# Designing a minibinder for a Salicaceae ubiquitin-like protein

The target is a ubiquitin-like domain-containing protein from Salicaceae, or possibly one domain of it.

Target sequence: MKVNIDFEGVNRQLIVRDDATVLDLKMKVQETFGFLATNQKLFINGSAMVDDYSKLVSYGMVDGANISFRFKILIQGQPNQFGNSKEYELFVDGSNTVLNLKQMLNSEYGIDIRTIKFKMDNNDNLDDNTKIWNYNIKPGSYLHMI

Starting binder sequence: MTKAQTLSALSEAQLRRRADFFERQLRELARESGPSARYNRRQAEEYLMDARTYYHRKQRERRARQ

Backbone model:
């Protein structure tokens, strides 16, 4: 089964068995693009294929189907009153803006957008209107909320 | 379909390929530190354990038929 995959405008064709699972496809994506299977979220027709052990065909995959993926980043929250901080997972692509990340944190975790400022090791304050690829944010990148 | 039903349906060769894949990933992750590496290691270890468990089950079944 041929699978067309698009990531940030780069298109590649992968070959998987007709009985392949979602995890098998993530393994093939890792071999092709270098992104760890554990950092991937795969999409067909705008819908996430969330069960790694389901067959691709159960999500409506056919020969020549088009898929896309997002990659995982980690965000360390501010320490609470006990000195502990939560970690948040987001699945993104490089065209997302910093504001989009704040919106995702609000919608997925209930965090007030107005309280969110990010830093990375090499940048103290990420700008809301900048796309995350401009900060070299990659699969597995770790951001801190200030 | 359940994880167990899926793993039971995989061939011995398919299970070995998964195990080899995640064994290699864990060797590479052993050089990395931090929360991201820790999360990726835990998930890869789970995938590896599942593959190994069902691989050894299939090996025992094949040997019992001989």
């Amino acid at each position: 089964m041929k699978v067309n995959i698009d990531f940030e405008g780069v298109n590649r064709q992968l070959i998987v068995r007709d009985d392949a699972t979602v995890l098998d496809l993530k393994m093939k994506v890792q071999e092709t693009f270098g992104f760890l299977a554990t950092n991937q979220k795969l999409f067909i027709n705008g819908s996430a294929m969330v069960d790694d052990y389901s067959k691709l065909v159960s999500y409506g995959m056919v020969d020549g189907a088009n898929i896309s993926f997002r990659f995982k980043i980690l965000i360390q929250g501010q320490p609470n009153q006990f000195g502990n901080s939560k970690e948040y997972e987001l699945f993104v692509d490089g065209s997302n803006t910093v504001l989009n990340l704040k919106q995702m944190l609000n919608s997925e975790y209930g965090i007030d957008i107005r309280t969110i400022k990010f830093k990375m090791d090499n940048n103290d304050n990420l700008d809301d209107n900048t796309k995350i690829w401009n900060y070299n944010i990659k699969p597995g990148s770790y951001l801190h909320m200030i | 379909m359940t994880k167990a039903q899926t793993l039971s349906a995989l061939s011995e060769a398919q299970l070995r390929r998964r195990a080899d894949f995640f064994e290699r990933q864990l060797r590479e992750l052993a050089r990395e530190s931090g929360p991201s590496a820790r999360y990726n290691r835990r998930q890869a270890e789970e995938y590896l354990m599942d593959a190994r468990t069902y691989y050894h089950r299939k090996q025992r079944e094949r040997r019992a038929r001989q």

All structures and binding effects described here are computed, and none has been measured.

## Contacts along the binder's three helices

The first variant carries A44S in the binder's third helix, where the alanine only grazes target T38. Predicted binding is essentially unchanged, and the starting sequence remains the working design. Serine is just as marginal a neighbor of T38, so its added hydroxyl seems to find nothing useful to do.

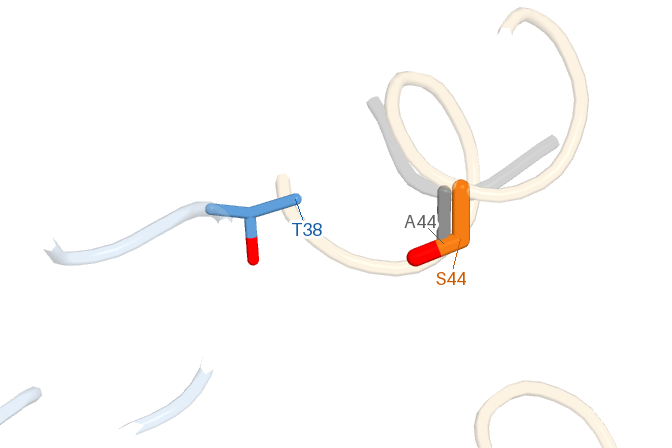
A44S beside target T38, with the old side chain in gray, the new one in orange and the target in blue. Here and below, any dashes link polar atoms that lie close in one sampled model; the text follows the consensus of the predictions, so the two can differ.

In the second helix, F21M replaces a phenylalanine that lies against target M27, Q30 and E31. The calculation strongly disfavors this variant, and it is dropped. No reliable bound arrangement emerges, so there are no new contacts to interpret. One possibility is that a flexible methionine cannot supply the broad, rigid surface of the ring.

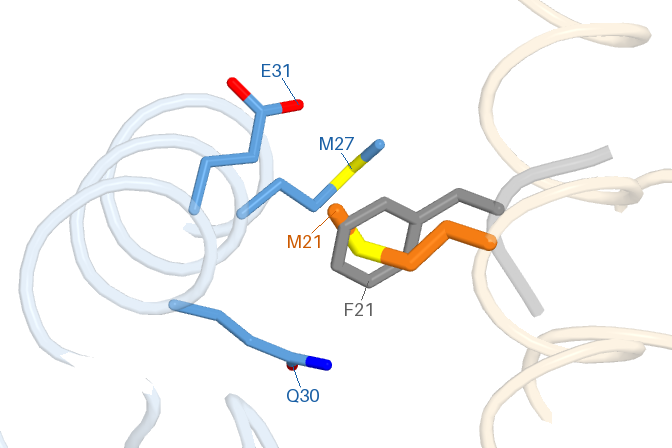
F21M with target M27, Q30 and E31.

K3E reverses the charge of a first-helix lysine that rests on target Y53. The variant scores below the working design, so lysine stays. Glutamate still touches Y53 and binder Y47 now reaches it too, but binder N40 loses its hydrogen bond to target T38. Lysine's long chain or positive charge may suit the aromatic ring better, though the contacts do not settle this.

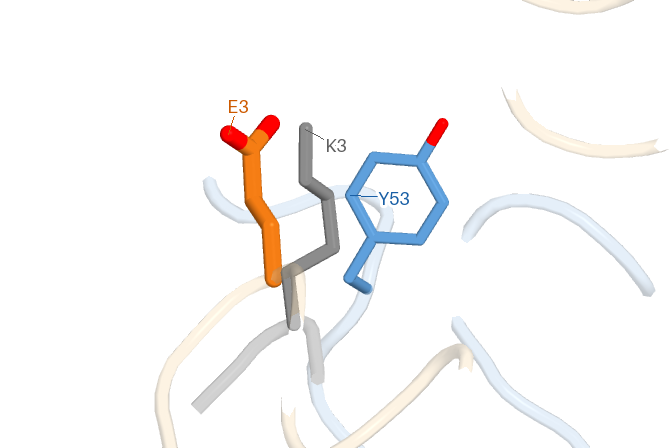
K3E next to target Y53.

## The binder residue facing the target's strands

Y39H changes a third-helix tyrosine that makes only glancing contact with target K72 and L74. Predicted binding is improved, and this variant becomes the working design. Histidine settles against L74 and forms a hydrogen bond to target E87. Its smaller ring probably places a polar nitrogen where the glutamate can use it, while still offering a flat face to the leucine.

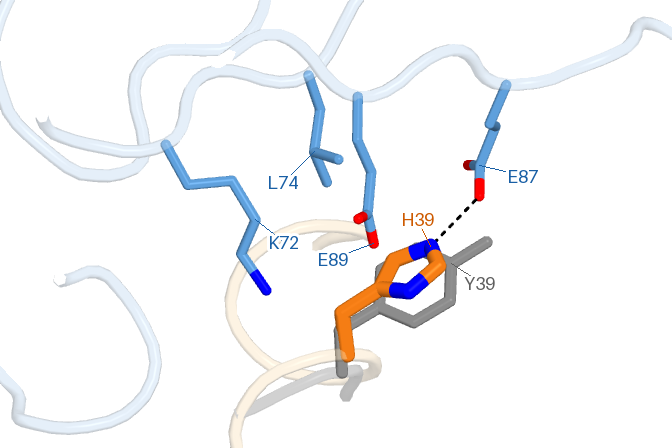
Y39H among target K72, L74, E87 and E89.

## Around target Y53 and D24

K3N puts a short, neutral side chain in place of the binder lysine lying on target Y53. The modelled interaction gets much weaker, and the mutation is discarded. Asparagine also touches Y53, so the contacts alone do not explain the drop. Since a neutral residue does poorly as well as an acidic one, repulsion is unlikely to be the whole story. Both replacements give up lysine's length and its positive charge, and either could matter.

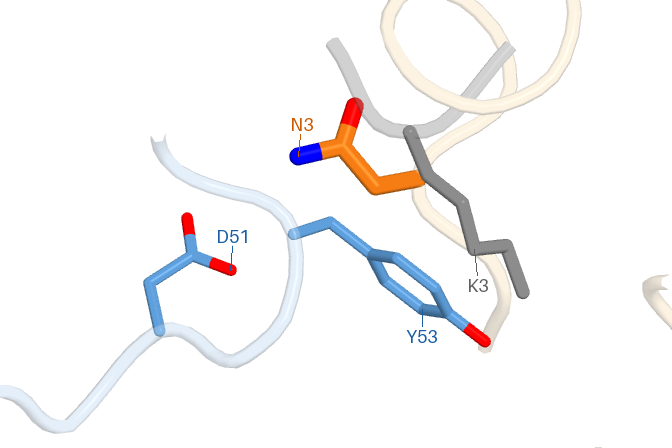
K3N with target D51 and Y53.

One turn along the helix, T6R replaces a threonine that touches target Y53 and hydrogen-bonds to its backbone. This variant is expected to be a weaker binder and is set aside. Arginine contacts Y53, makes a salt bridge with target D51 and hydrogen-bonds to target S54, while binder R18 also reaches Y53. However, the backbone bond disappears, and binder F21, F22 and S36 lose packing against target E31, M27 and G140, respectively. Accommodating the long side chain may shift the binder enough to outweigh the local gains.

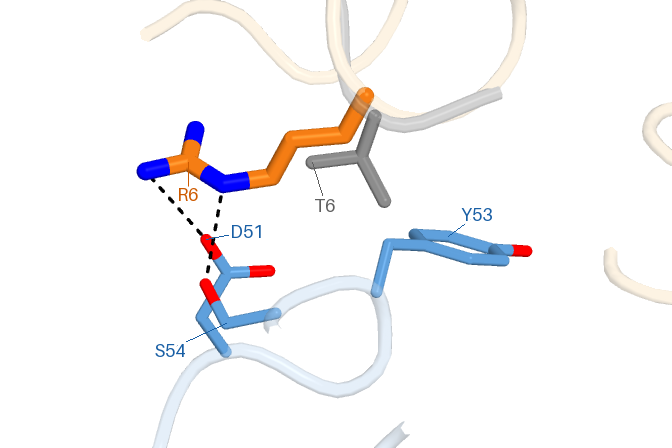
T6R near target D51, Y53 and S54, with the old binder laid onto the new pose.

R18H alters a second-helix arginine that hydrogen-bonds to target T21, forms a salt bridge with D24 and leans on M27. The calculation favors the variant, which takes over as the working design and now carries Y39H+R18H. Histidine hydrogen-bonds to D24 and nestles against target L23, M27 and Y53. A compact polar ring plausibly suits this mixed site because it can engage the acid and cover the hydrophobic residues together.

The surrounding contacts rearrange as well. Binder L10 reaches target Y53, binder Q14 bonds to the backbone of target D19, and binder R17 comes close to the like-charged target R17. Meanwhile, binder T6 loses its backbone bond to Y53, and binder F21 and F22 move off target E31 and M27, respectively.

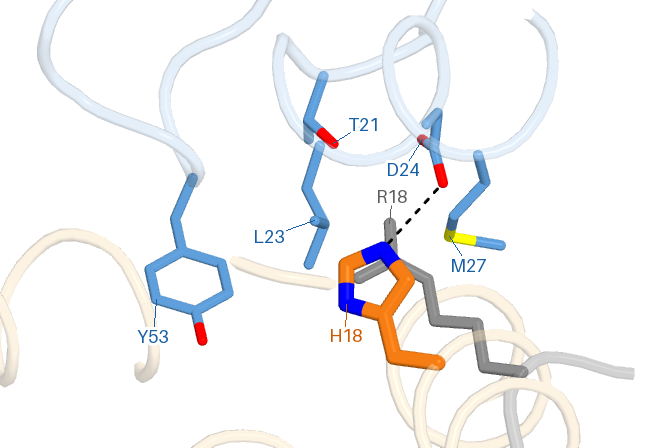
R18H surrounded by target T21, L23, D24, M27 and Y53.

## From the target's G140 loop to its M27 helix

In the third helix, N40Y enlarges an asparagine that sits against target L36. Predicted binding is reduced, so asparagine is retained. Tyrosine reaches target L36, N39 and L74 and hydrogen-bonds to the backbone of G140, and binder Q43 gains a bond to target T38. But binder S36 loses its own bond to the G140 backbone. The bulky ring may be displacing a well-placed interaction, a reminder that touching more of the target need not help.

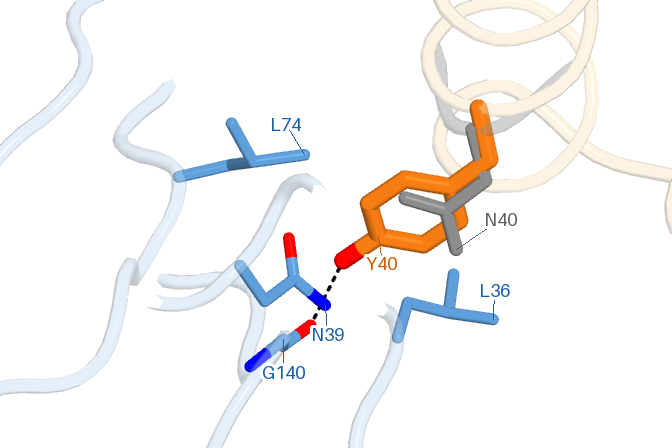
N40Y with target L36, N39, L74 and G140.

F21M is tried again on the current working design, in which the phenylalanine covers target M27, Q30 and A37. The variant scores far below that design and is not kept. This time the model shows methionine holding on to M27 alone, while binder Y47 loses its packing against target D52. Hydrophobicity by itself appears insufficient here, and the ring's shape probably lets it span the patch.

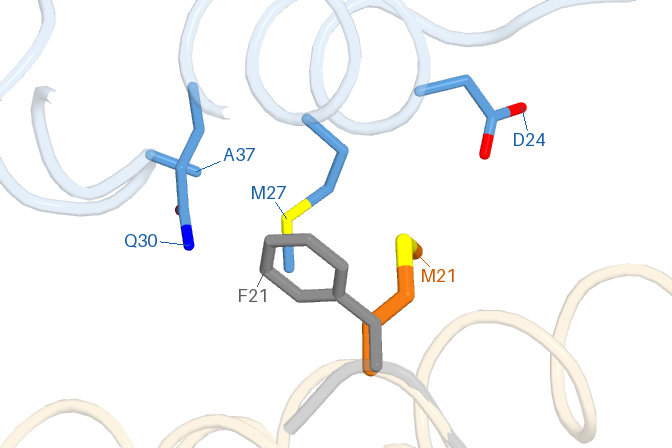
F21M alongside target D24, M27, Q30 and A37.

P35E swaps out a third-helix proline that rests against target Y142. The modelled interaction is about as strong as before, and the working design keeps proline. Glutamate lies against Y142 too, which suggests that this contact does not require proline's ring and gains little from a charge.

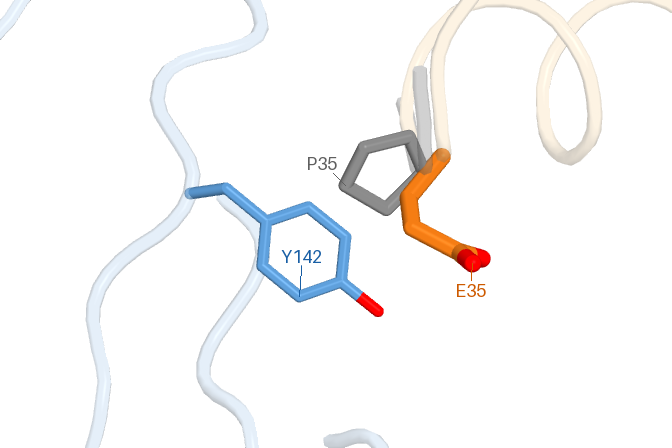
P35E beside target Y142.

R17K shortens the second-helix arginine that sits near the target's own R17, a pairing of two positive charges. The variant scores level with the working design and is not adopted. Lysine instead forms a salt bridge with target D24 and touches M27. The contacts look more attractive, and they do not explain the lack of benefit. Exposed, flexible charged side chains often contribute less than a static model suggests.

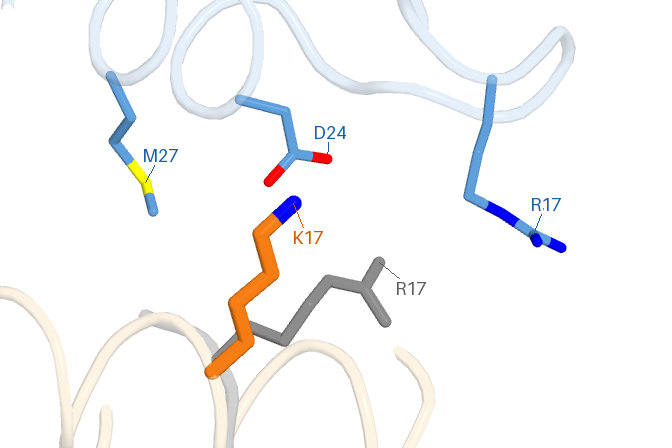
Binder mutation R17K with target R17, D24 and M27.

F21N places a small polar amide where the binder's ring meets target M27, Q30 and A37. Predicted binding is sharply reduced, and phenylalanine stays. Asparagine touches only M27, and binder H18 loses both its bond to target D24 and its packing on M27. Binder R17 gains a salt bridge to D24 and binder F22 regains M27, evidently without compensating. Together with the methionine variants, this suggests that the aromatic ring both covers its own patch and helps seat the rest of the binder.

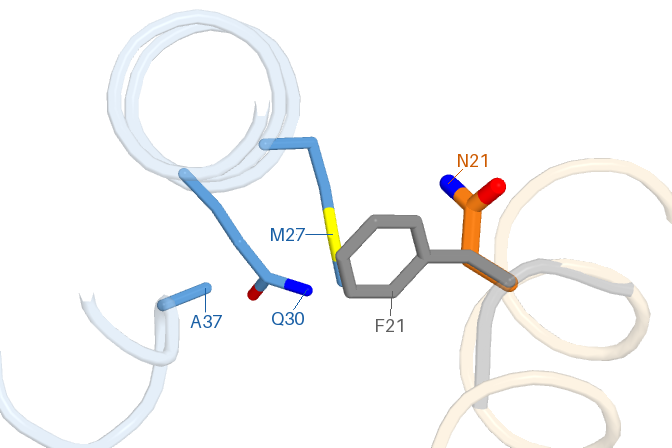
F21N facing target M27, Q30 and A37.

## Polar contacts near target E87, D24 and D52

R42Q removes the charge from a third-helix arginine that forms a salt bridge with target E87. The calculation shows no real preference, so arginine is left in place. Glutamine makes no lasting contact with the target. The bridge therefore seems dispensable, perhaps because binder H39 also engages E87.

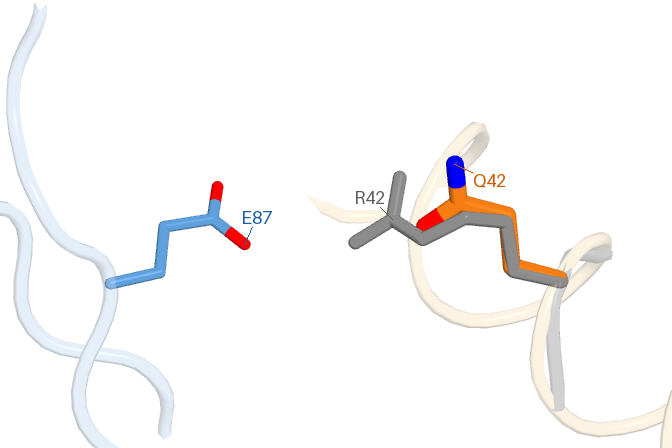
R42Q near target E87.

H39F replaces that histidine, which in the current working design hydrogen-bonds to target K72, E87 and E89 and lies against L74 and E89. The variant is disfavored by the calculation and goes no further. Phenylalanine rests on K72 and L74, but its side chain cannot form the hydrogen bonds. Histidine comes out ahead of both tyrosine and phenylalanine, so this site likely needs well-placed polar atoms in a small ring, beyond aromatic character alone.

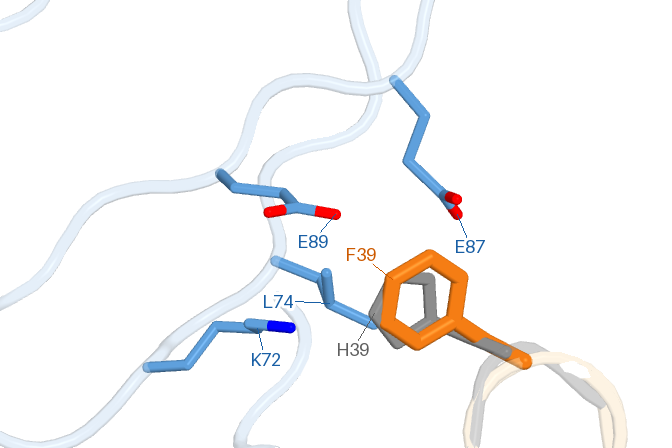
H39F among target K72, L74, E87 and E89.

In the second helix, Q14K changes a glutamine that hydrogen-bonds to the backbone of target D19. The variant is expected to bind about as well as the working design, which stays as it is. Lysine touches target T21 and forms a salt bridge with D24. One polar interaction appears to have been traded for another of similar worth.

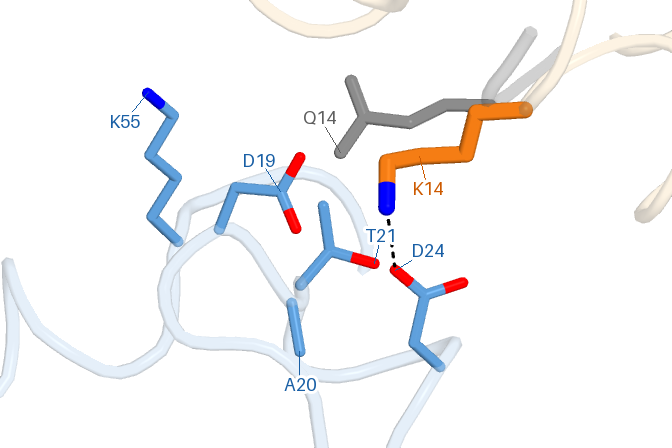
Q14K with target D19, A20, T21, D24 and K55.

Y47K replaces a third-helix tyrosine that contacts target L23, T38, D52 and Y53 and hydrogen-bonds to D52. Predicted binding is roughly unchanged, and tyrosine is kept. Lysine retains the T38 contact and forms a salt bridge with D52. That charge pairing may offset the lost aromatic packing, since either side chain can offer a partner to the aspartate.

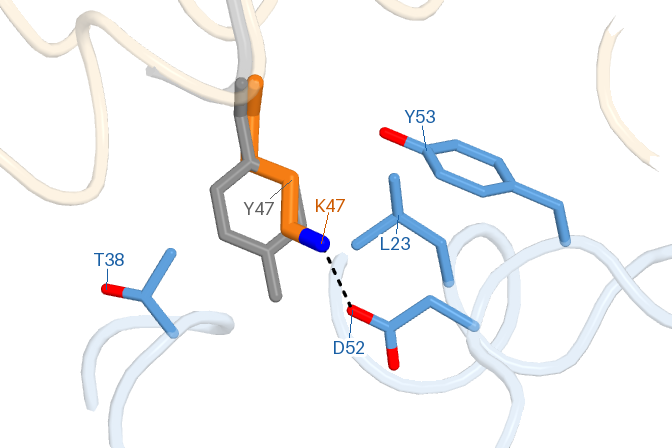
Y47K with target L23, T38, D52 and Y53.

## The whole interface

The best design overall carries Y39H+R18H. It is expected to be a much stronger binder than the starting sequence, and its interface is modelled with confidence.

Final binder sequence: MTKAQTLSALSEAQLRRHADFFERQLRELARESGPSARHNRRQAEEYLMDARTYYHRKQRERRARQ

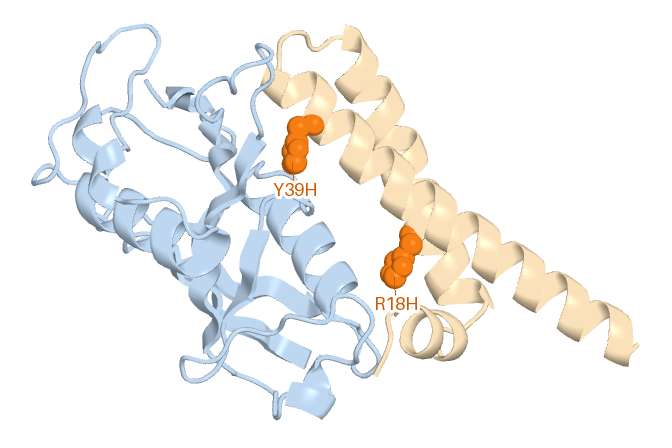
The final complex, with the target in pale blue, the binder in pale orange and the side chains that differ from the start as orange spheres.

The predictions favor three ring-shaped side chains at key binder positions. Position 21 does best with phenylalanine spread across target M27, Q30 and A37. Position 18 favors histidine over arginine, apparently combining a bond to target D24 with packing on L23, M27 and Y53. Position 39 also favors histidine, which lies on target L74 within bonding reach of K72, E87 and E89.

Around target Y53, the predictions favor keeping the binder's long, positive K3 and small T6. Binder L7 and L10 also cover this tyrosine, although neither is varied here. Near target L36, the modest N40 is preferred to tyrosine, possibly because it leaves binder S36 bonded to the G140 backbone. Binder positions 14, 17, 35, 42, 44 and 47 each tolerate the one replacement tried, without a predicted gain.

The calculations argue against methionine or asparagine at position 21, glutamate or asparagine at 3, larger aromatic rings at 39, and bulky replacements at 6 and 40. They also give little reason to pursue salt bridges for their own sake, since none of those introduced at positions 6, 14, 17 and 47 improves predicted binding. What they favor is a side chain that fits the local shape and can serve both the polar and the hydrophobic groups around it.